# A helical minibinder against a Bacillota recombinase

The starting design was a 69-residue minibinder with two helices, set against a recombinase from Bacillota. All structures and outcomes described here come from computation, not experiment.

Target: MPLSHILIACECQTPHVTEEEVKAAFVSAYNKLVIEKKEIIANAELIRRTLCDTTSLQEEKRRLESEMAVLVDMVQGCIAENARIAQDQAEYQKRYDGLVAKYDAAKDKYDETVAVISAKEAQSARLTAFTKALRERDGIIEDFDESLWGCMVEHITVGRNKEMTVTFQDGTEIQA

Starting binder: DDDDDDQAAQDEEDLMAFMKRLSDDFVSGKLRRARRRGDDGADAVAAVLNELIRLFRRILRFFRRRRRR

Predicted starting complex, target first:
Amino acid sequence: MPLSHILIACECQTPHVTEEEVKAAFVSAYNKLVIEKKEIIANAELIRRTLCDTTSLQEEKRRLESEMAVLVDMVQGCIAENARIAQDQAEYQKRYDGLVAKYDAAKDKYDETVAVISAKEAQSARLTAFTKALRERDGIIEDFDESLWGCMVEHITVGRNKEMTVTFQDGTEIQA
Amino acid sequence: DDDDDDQAAQDEEDLMAFMKRLSDDFVSGKLRRARRRGDDGADAVAAVLNELIRLFRRILRFFRRRRRR
Repeated sequence: MPLSHILIACECQTPHVTEEEVKAAFVSAYNKLVIEKKEIIANAELIRRTLCDTTSLQEEKRRLESEMAVLVDMVQGCIAENARIAQDQAEYQKRYDGLVAKYDAAKDKYDETVAVISAKEAQSARLTAFTKALRERDGIIEDFDESLWGCMVEHITVGRNKEMTVTFQDGTEIQA
Repeated sequence: DDDDDDQAAQDEEDLMAFMKRLSDDFVSGKLRRARRRGDDGADAVAAVLNELIRLFRRILRFFRRRRRR
């Protein structure tokens, strides 16, 4: 059971919870979740389609790639002209610096766009695994299943009286 | 009836458009704040997406339960 999925929410001394208590909390929370299985799957799929769609971001990424390519050509042309023609070096440097600044701005936006795409794709994969795991099972479970845990749980929060709240990958919070 | 089905489909489409606009606004705002602080933009985006999932789940639960009344 990965400890990275367990959060301590209380300001008191750290509660002592056993692995078996955490497993039991998951089984209990999962069985409550399953009661609303159809709604949960429908909502998670709608969230995935709206939140994790990267179509516009992929278009922006391609646009920025083209913009950067044009700017590289312009910088290369600027250097080549300076090497071929005697010209004011202060004006040359100003043009060069301007082109480099435009490239740097486009690169920053490109990196930002890529990071958003990556985060949305990772979230999409987690929601897909969640709905698949939930869809493939009928009814409640009686025993802990590590594979199911891995697909379903984002984290568990442990409170003052060892109260455990399971947060599932779709954002559902259930007190065990 | 057909009119009720058409309205329900339009309402869902409107909700999806609103959720998409809200997502874009929150991500953009978080990235601007992270940029001003010099923080890692990728971490900021992941955090916002988790917040948006919880919010969207609550919105959709409210929306669908009103439909079943």

Helix 2 supplied most of the contacts. Its L49, L52, I53, F56 and L60 covered the target's nonpolar L46, I47 and L51, while its arginines reached the target's E36, E39, N43, G171 and T172. From helix 1, M16 and M19 lay against target T50, V27 met target V116, and L31 and R35 met target E112.

## M19->Q, K20->Y, A42->L and R57->K

Computed binding went down sharply, and no reliable pose emerged. Binder M19 had rested on target T50, and R57 had lain along target G171 and hydrogen-bonded to T172, while K20 and A42 were peripheral. The loss could not be assigned to any one change.

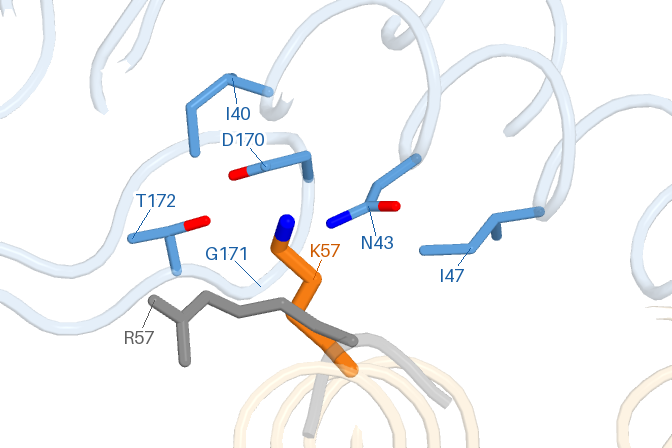
R57->K near target D170, G171 and T172, with the old side chain gray, the new one orange and target residues blue. The close-ups each come from a single predicted structure, whose polar contacts are dashed; a bond that most other predictions lack is treated as absent in the text.

## L49->A and R65->W

This mutant's computed binding also fell steeply, leaving its placement uncertain. Binder L49 had fitted among target L51, A119 and K120, a space alanine is too short to fill. Tryptophan could not replace R65's salt bridges to target E36 and E39, so either change may have contributed.

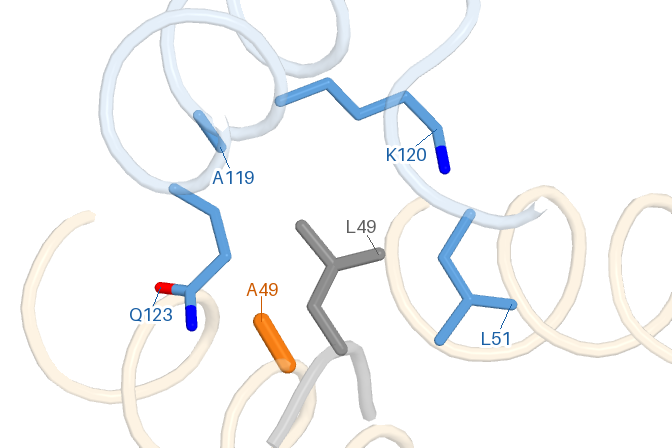
L49->A beside target L51, A119 and K120.

## E12->A

Computed binding stayed about level, and the change was not kept. Binder E12 had only grazed target L46, and alanine made no lasting contact. Elsewhere, binder M19 shifted from target T50 to L51, S23 gained hydrogen bonds, and R35 lost its salt bridge, suggesting some play in helix 1.

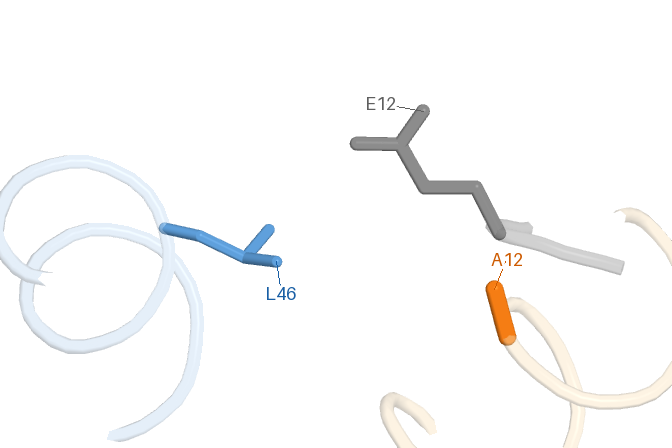
E12->A near target L46.

## M16->R, L31->R, F56->A and R68->K

Together these changes lowered computed binding. Binder F56 had spanned target I47 and L51, but alanine reached only I47. R16 kept target L46 but lost T50, R31 left E112, and K68 preserved the salt bridge to E39. Reduced nonpolar coverage was a plausible cause.

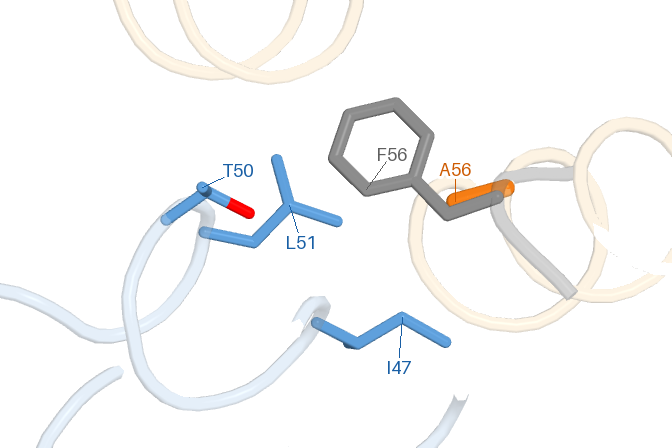
F56->A against target I47, T50 and L51.

## E12->V, K20->Y, L49->V and R61->Y

Computed binding dropped far below that of the working design, with no dependable pose. Valine shortened the side chain at binder position 49, and tyrosine removed the charge that had paired R61 with target E36. K20->Y had also appeared in the first mutant, so it too remained suspect.

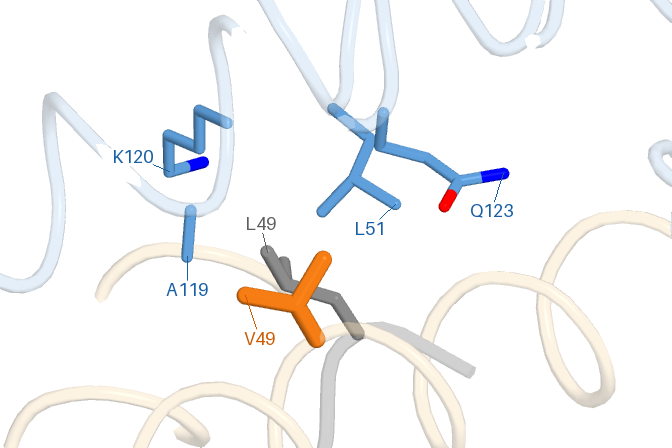
L49->V among target L51, A119, K120 and Q123.

## L31->I and R57->N

The pair left computed binding essentially unchanged and was not retained. Binder I31 met target E112 as leucine had. N57's short amide hydrogen-bonded to target T172 and to both the side chain and backbone of D170. Lost contacts at binder M16 and R65 may have offset the added bonds.

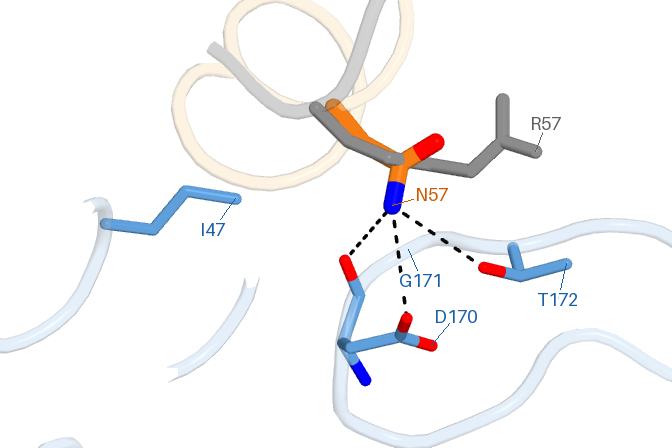
R57->N beside target D170, G171 and T172.

## L31->M and I53->W

A large fall in computed binding followed, and the binder could not be placed with confidence. Binder I53 had sat between target L51, Q123 and D170, where tryptophan was probably too bulky. The effect of L31->M was not separated out.

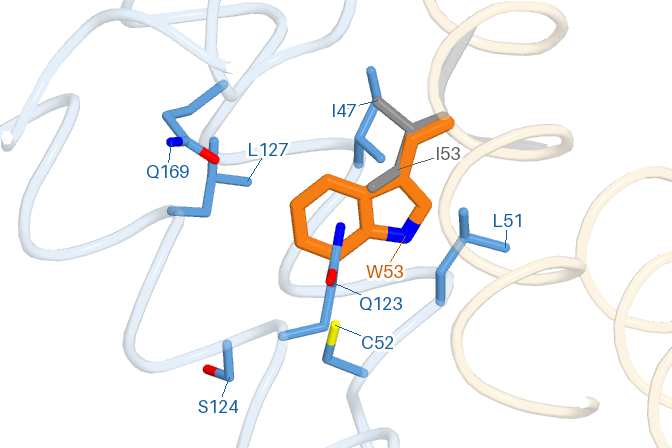
I53->W among target I47, L51, Q123 and L127.

## V27->M and I53->A

Computed binding again went down heavily, without a trustworthy pose. Alanine may have left a cavity where binder I53 had been. Alternatively, the longer methionine may have fitted poorly where V27 had met target V116.

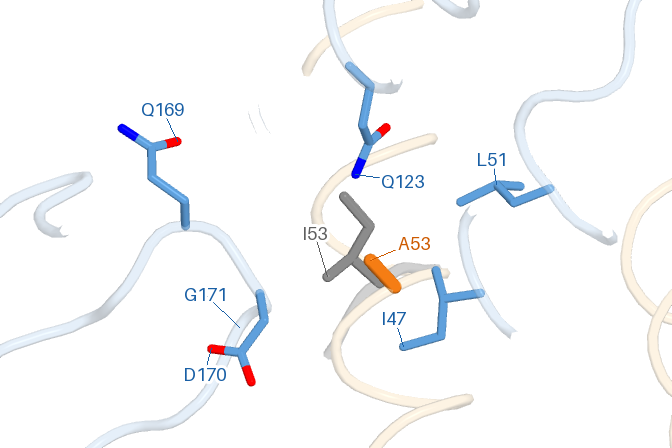
I53->A near target I47, L51, Q123 and D170.

## R35->K

Computed binding went up, and this mutant became the working design. Binder R35 had formed a salt bridge with target E112, whereas lysine only brushed D108. The contacts did not explain the gain, but they showed that this bridge was dispensable.

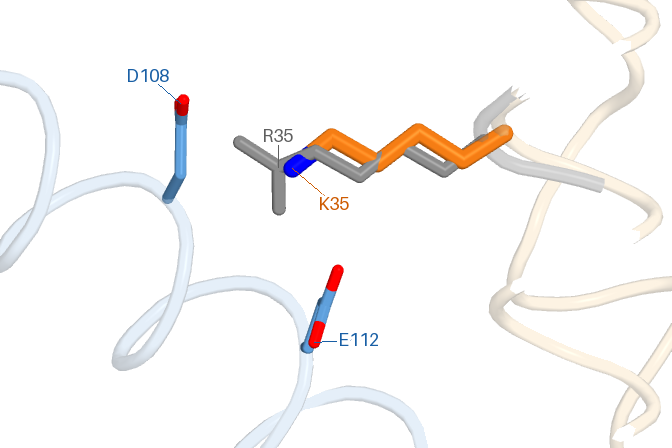
R35->K near target D108 and E112.

## L49->E, R54->E, L60->T and R61->E

These changes drove computed binding far down, and no credible pose remained. Glutamate put a charge at binder position 49, formerly against target L51, and threonine offered less to target L46 and I47 than L60 had. The new acids at 54 and 61 probably faced repulsion near target D170 and E36.

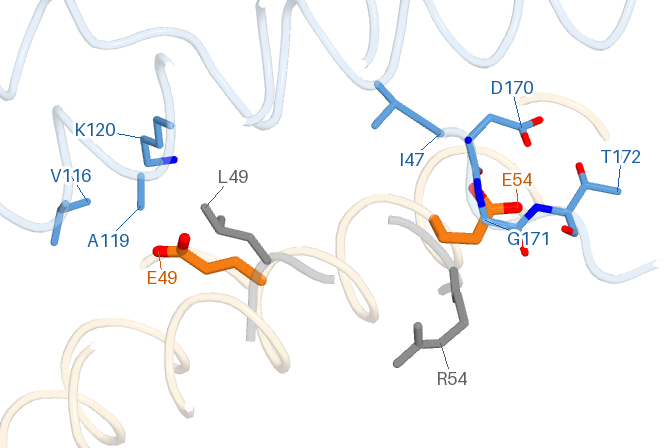
L49->E and R54->E, with the mutant laid onto the earlier design's pose, near target A119, K120, D170 and G171.

## I53->V and R57->N

With this pair, computed binding rose, and both changes were carried forward. Binder V53 kept target Q123 and D170 but touched I47 in place of L51. N57 again hydrogen-bonded to target D170 and T172. Because asparagine had brought no gain alongside L31->I, valine or the combination may have mattered, perhaps by letting helix 2 settle against this loop.

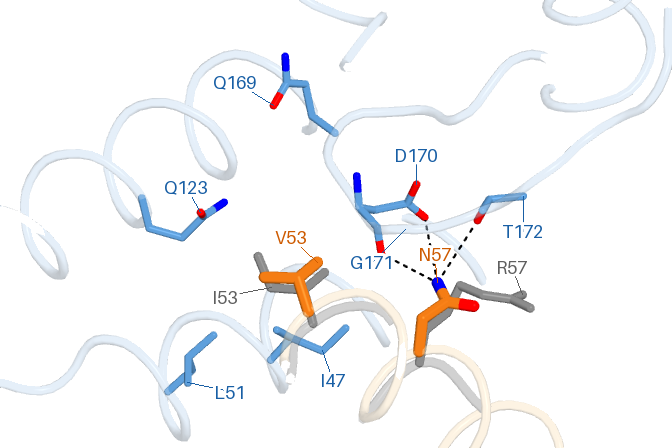
I53->V and R57->N beside target I47, Q123, D170 and T172.

## V27->I, A46->T, N50->S and L60->I

Computed binding went up further, and the working design took on all four changes. Binder S50 made a hydrogen bond to target E154, which asparagine had scarcely reached. I27 still met target V116, I60 still covered N43, L46 and I47, and T46 remained marginal. The new bond may have helped, though no change was tested alone.

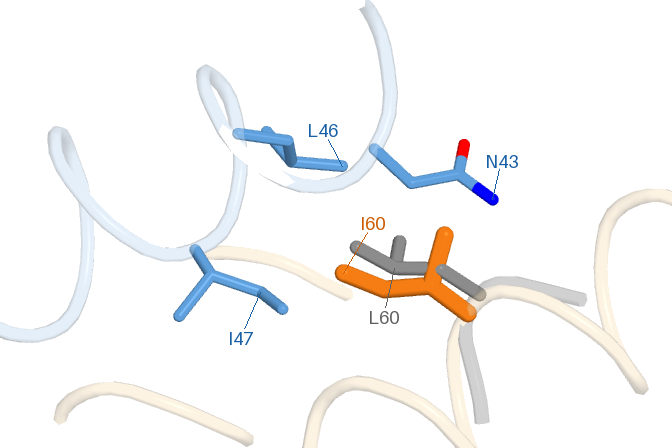
L60->I against target N43, L46 and I47.

## E12->L

This change sent computed binding down. Leucine settled on target L46, which glutamate had only skimmed, but binder M19 lost target T50 and S50 lost its bond to E154. The added edge contact may have pulled the binder away from more useful ones.

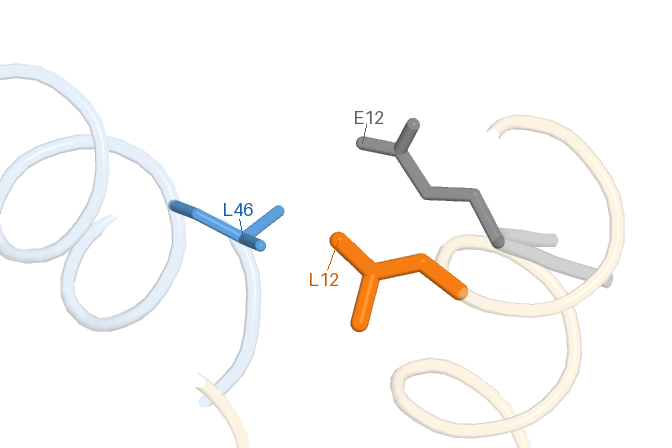
E12->L beside target L46.

## K20->R and R64->Q

Computed binding hardly moved, so the working design stood. Binder R20 lay more fully on target T50 than lysine had. Q64 touched target E39 and kept the hydrogen bond to N43, which evidently did not require a charged partner.

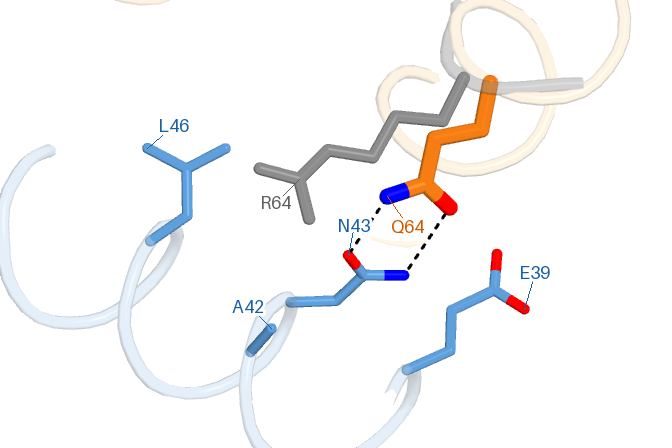
R64->Q near target E39 and N43.

## V53->H and N57->K

The result was a steep decline in computed binding. Binder H53 added contacts with target L51 and L127 and hydrogen-bonded to Q123 and the D170 backbone. However, K57 bonded only to target T172, and binder S50 and R54 both lost target E154. The larger side chains may have displaced helix 2, and a partly buried histidine is costly to strip of water.

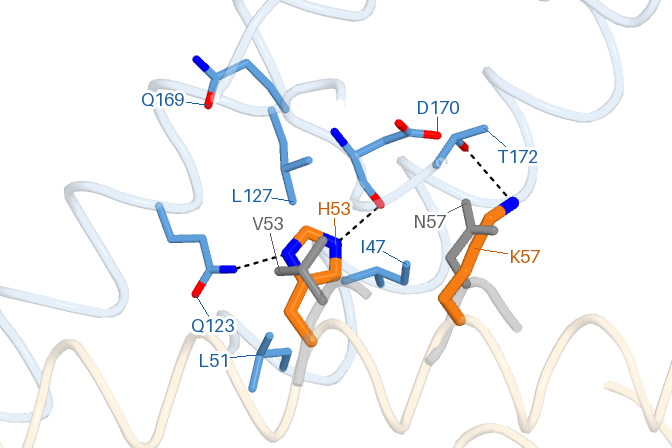
V53->H and N57->K among target I47, Q123, D170 and T172.

## E13->A and A47->R

There was no appreciable shift in computed binding, and neither change was adopted. Neither binder position held a persistent target contact before or after. Binder R68 regained a salt bridge to target E39, to no evident benefit.

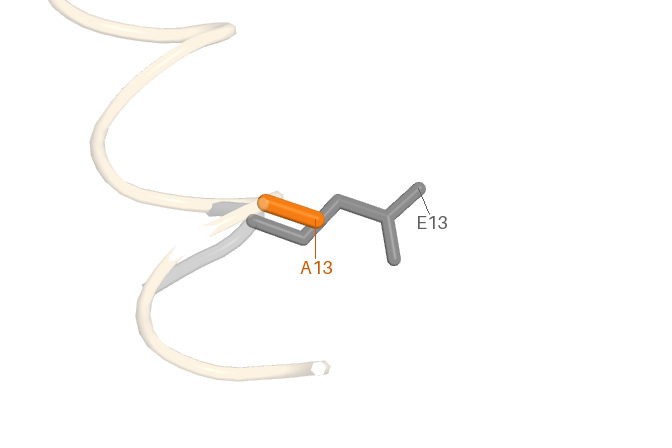
E13->A, with no target residue close enough to be drawn.

## S23->A

Computed binding held steady, and serine stayed. Both side chains made only glancing contact with target L51, so the hydroxyl appeared to contribute little.

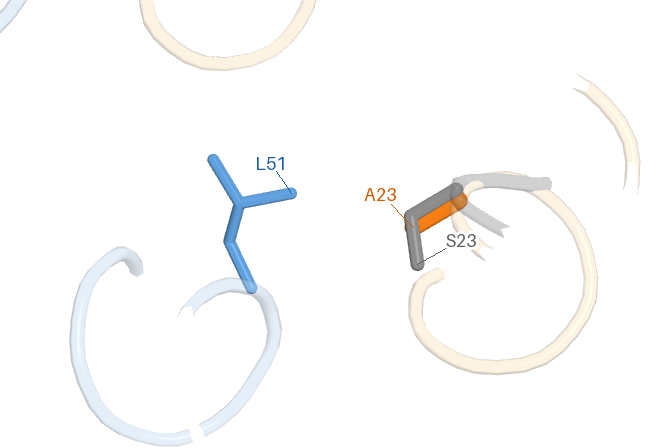
S23->A near target L51.

## What this target wants from a binder

The best design carried V27->I, R35->K, A46->T, N50->S, I53->V, R57->N and L60->I. Its computed binding was far above that of the starting design, and its interface was confidently predicted.

Final binder: DDDDDDQAAQDEEDLMAFMKRLSDDFISGKLRRAKRRGDDGADAVTAVLSELVRLFNRIIRFFRRRRRR

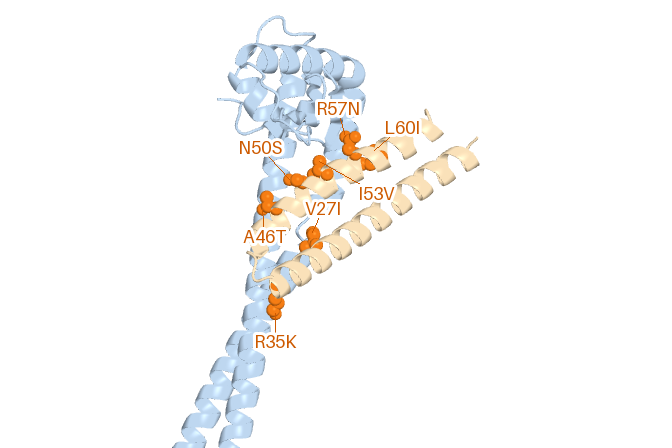
The final complex, with the target pale blue, the binder pale orange and side chains that differ from the start as orange spheres.

The predictions favored a nonpolar face on binder helix 2, with L49, L52, F56 and I60 covering target L46, I47 and L51. Binder M16, M19, I27 and V45 extended this packing to target T50, V116 and A119. Position 53 suited a compact, branched side chain, valine or isoleucine.

Beside that face, the predictions favored short hydrogen-bonding residues: binder N57 for target D170 and T172, and S50 for E154. Binder R54 and R61 complemented target E154 and E36, while arginine or glutamine at 64 served N43. Salt bridges from binder positions 35 and 68 appeared optional.

The changes to avoid were shrinking or charging L49, shrinking F56, placing alanine or a ring at 53, using lysine at 57, and making 54 and 61 acidic, although each was tested only in combination. Leucine at 12 lowered computed binding on its own, so an added nonpolar contact was not necessarily a gain.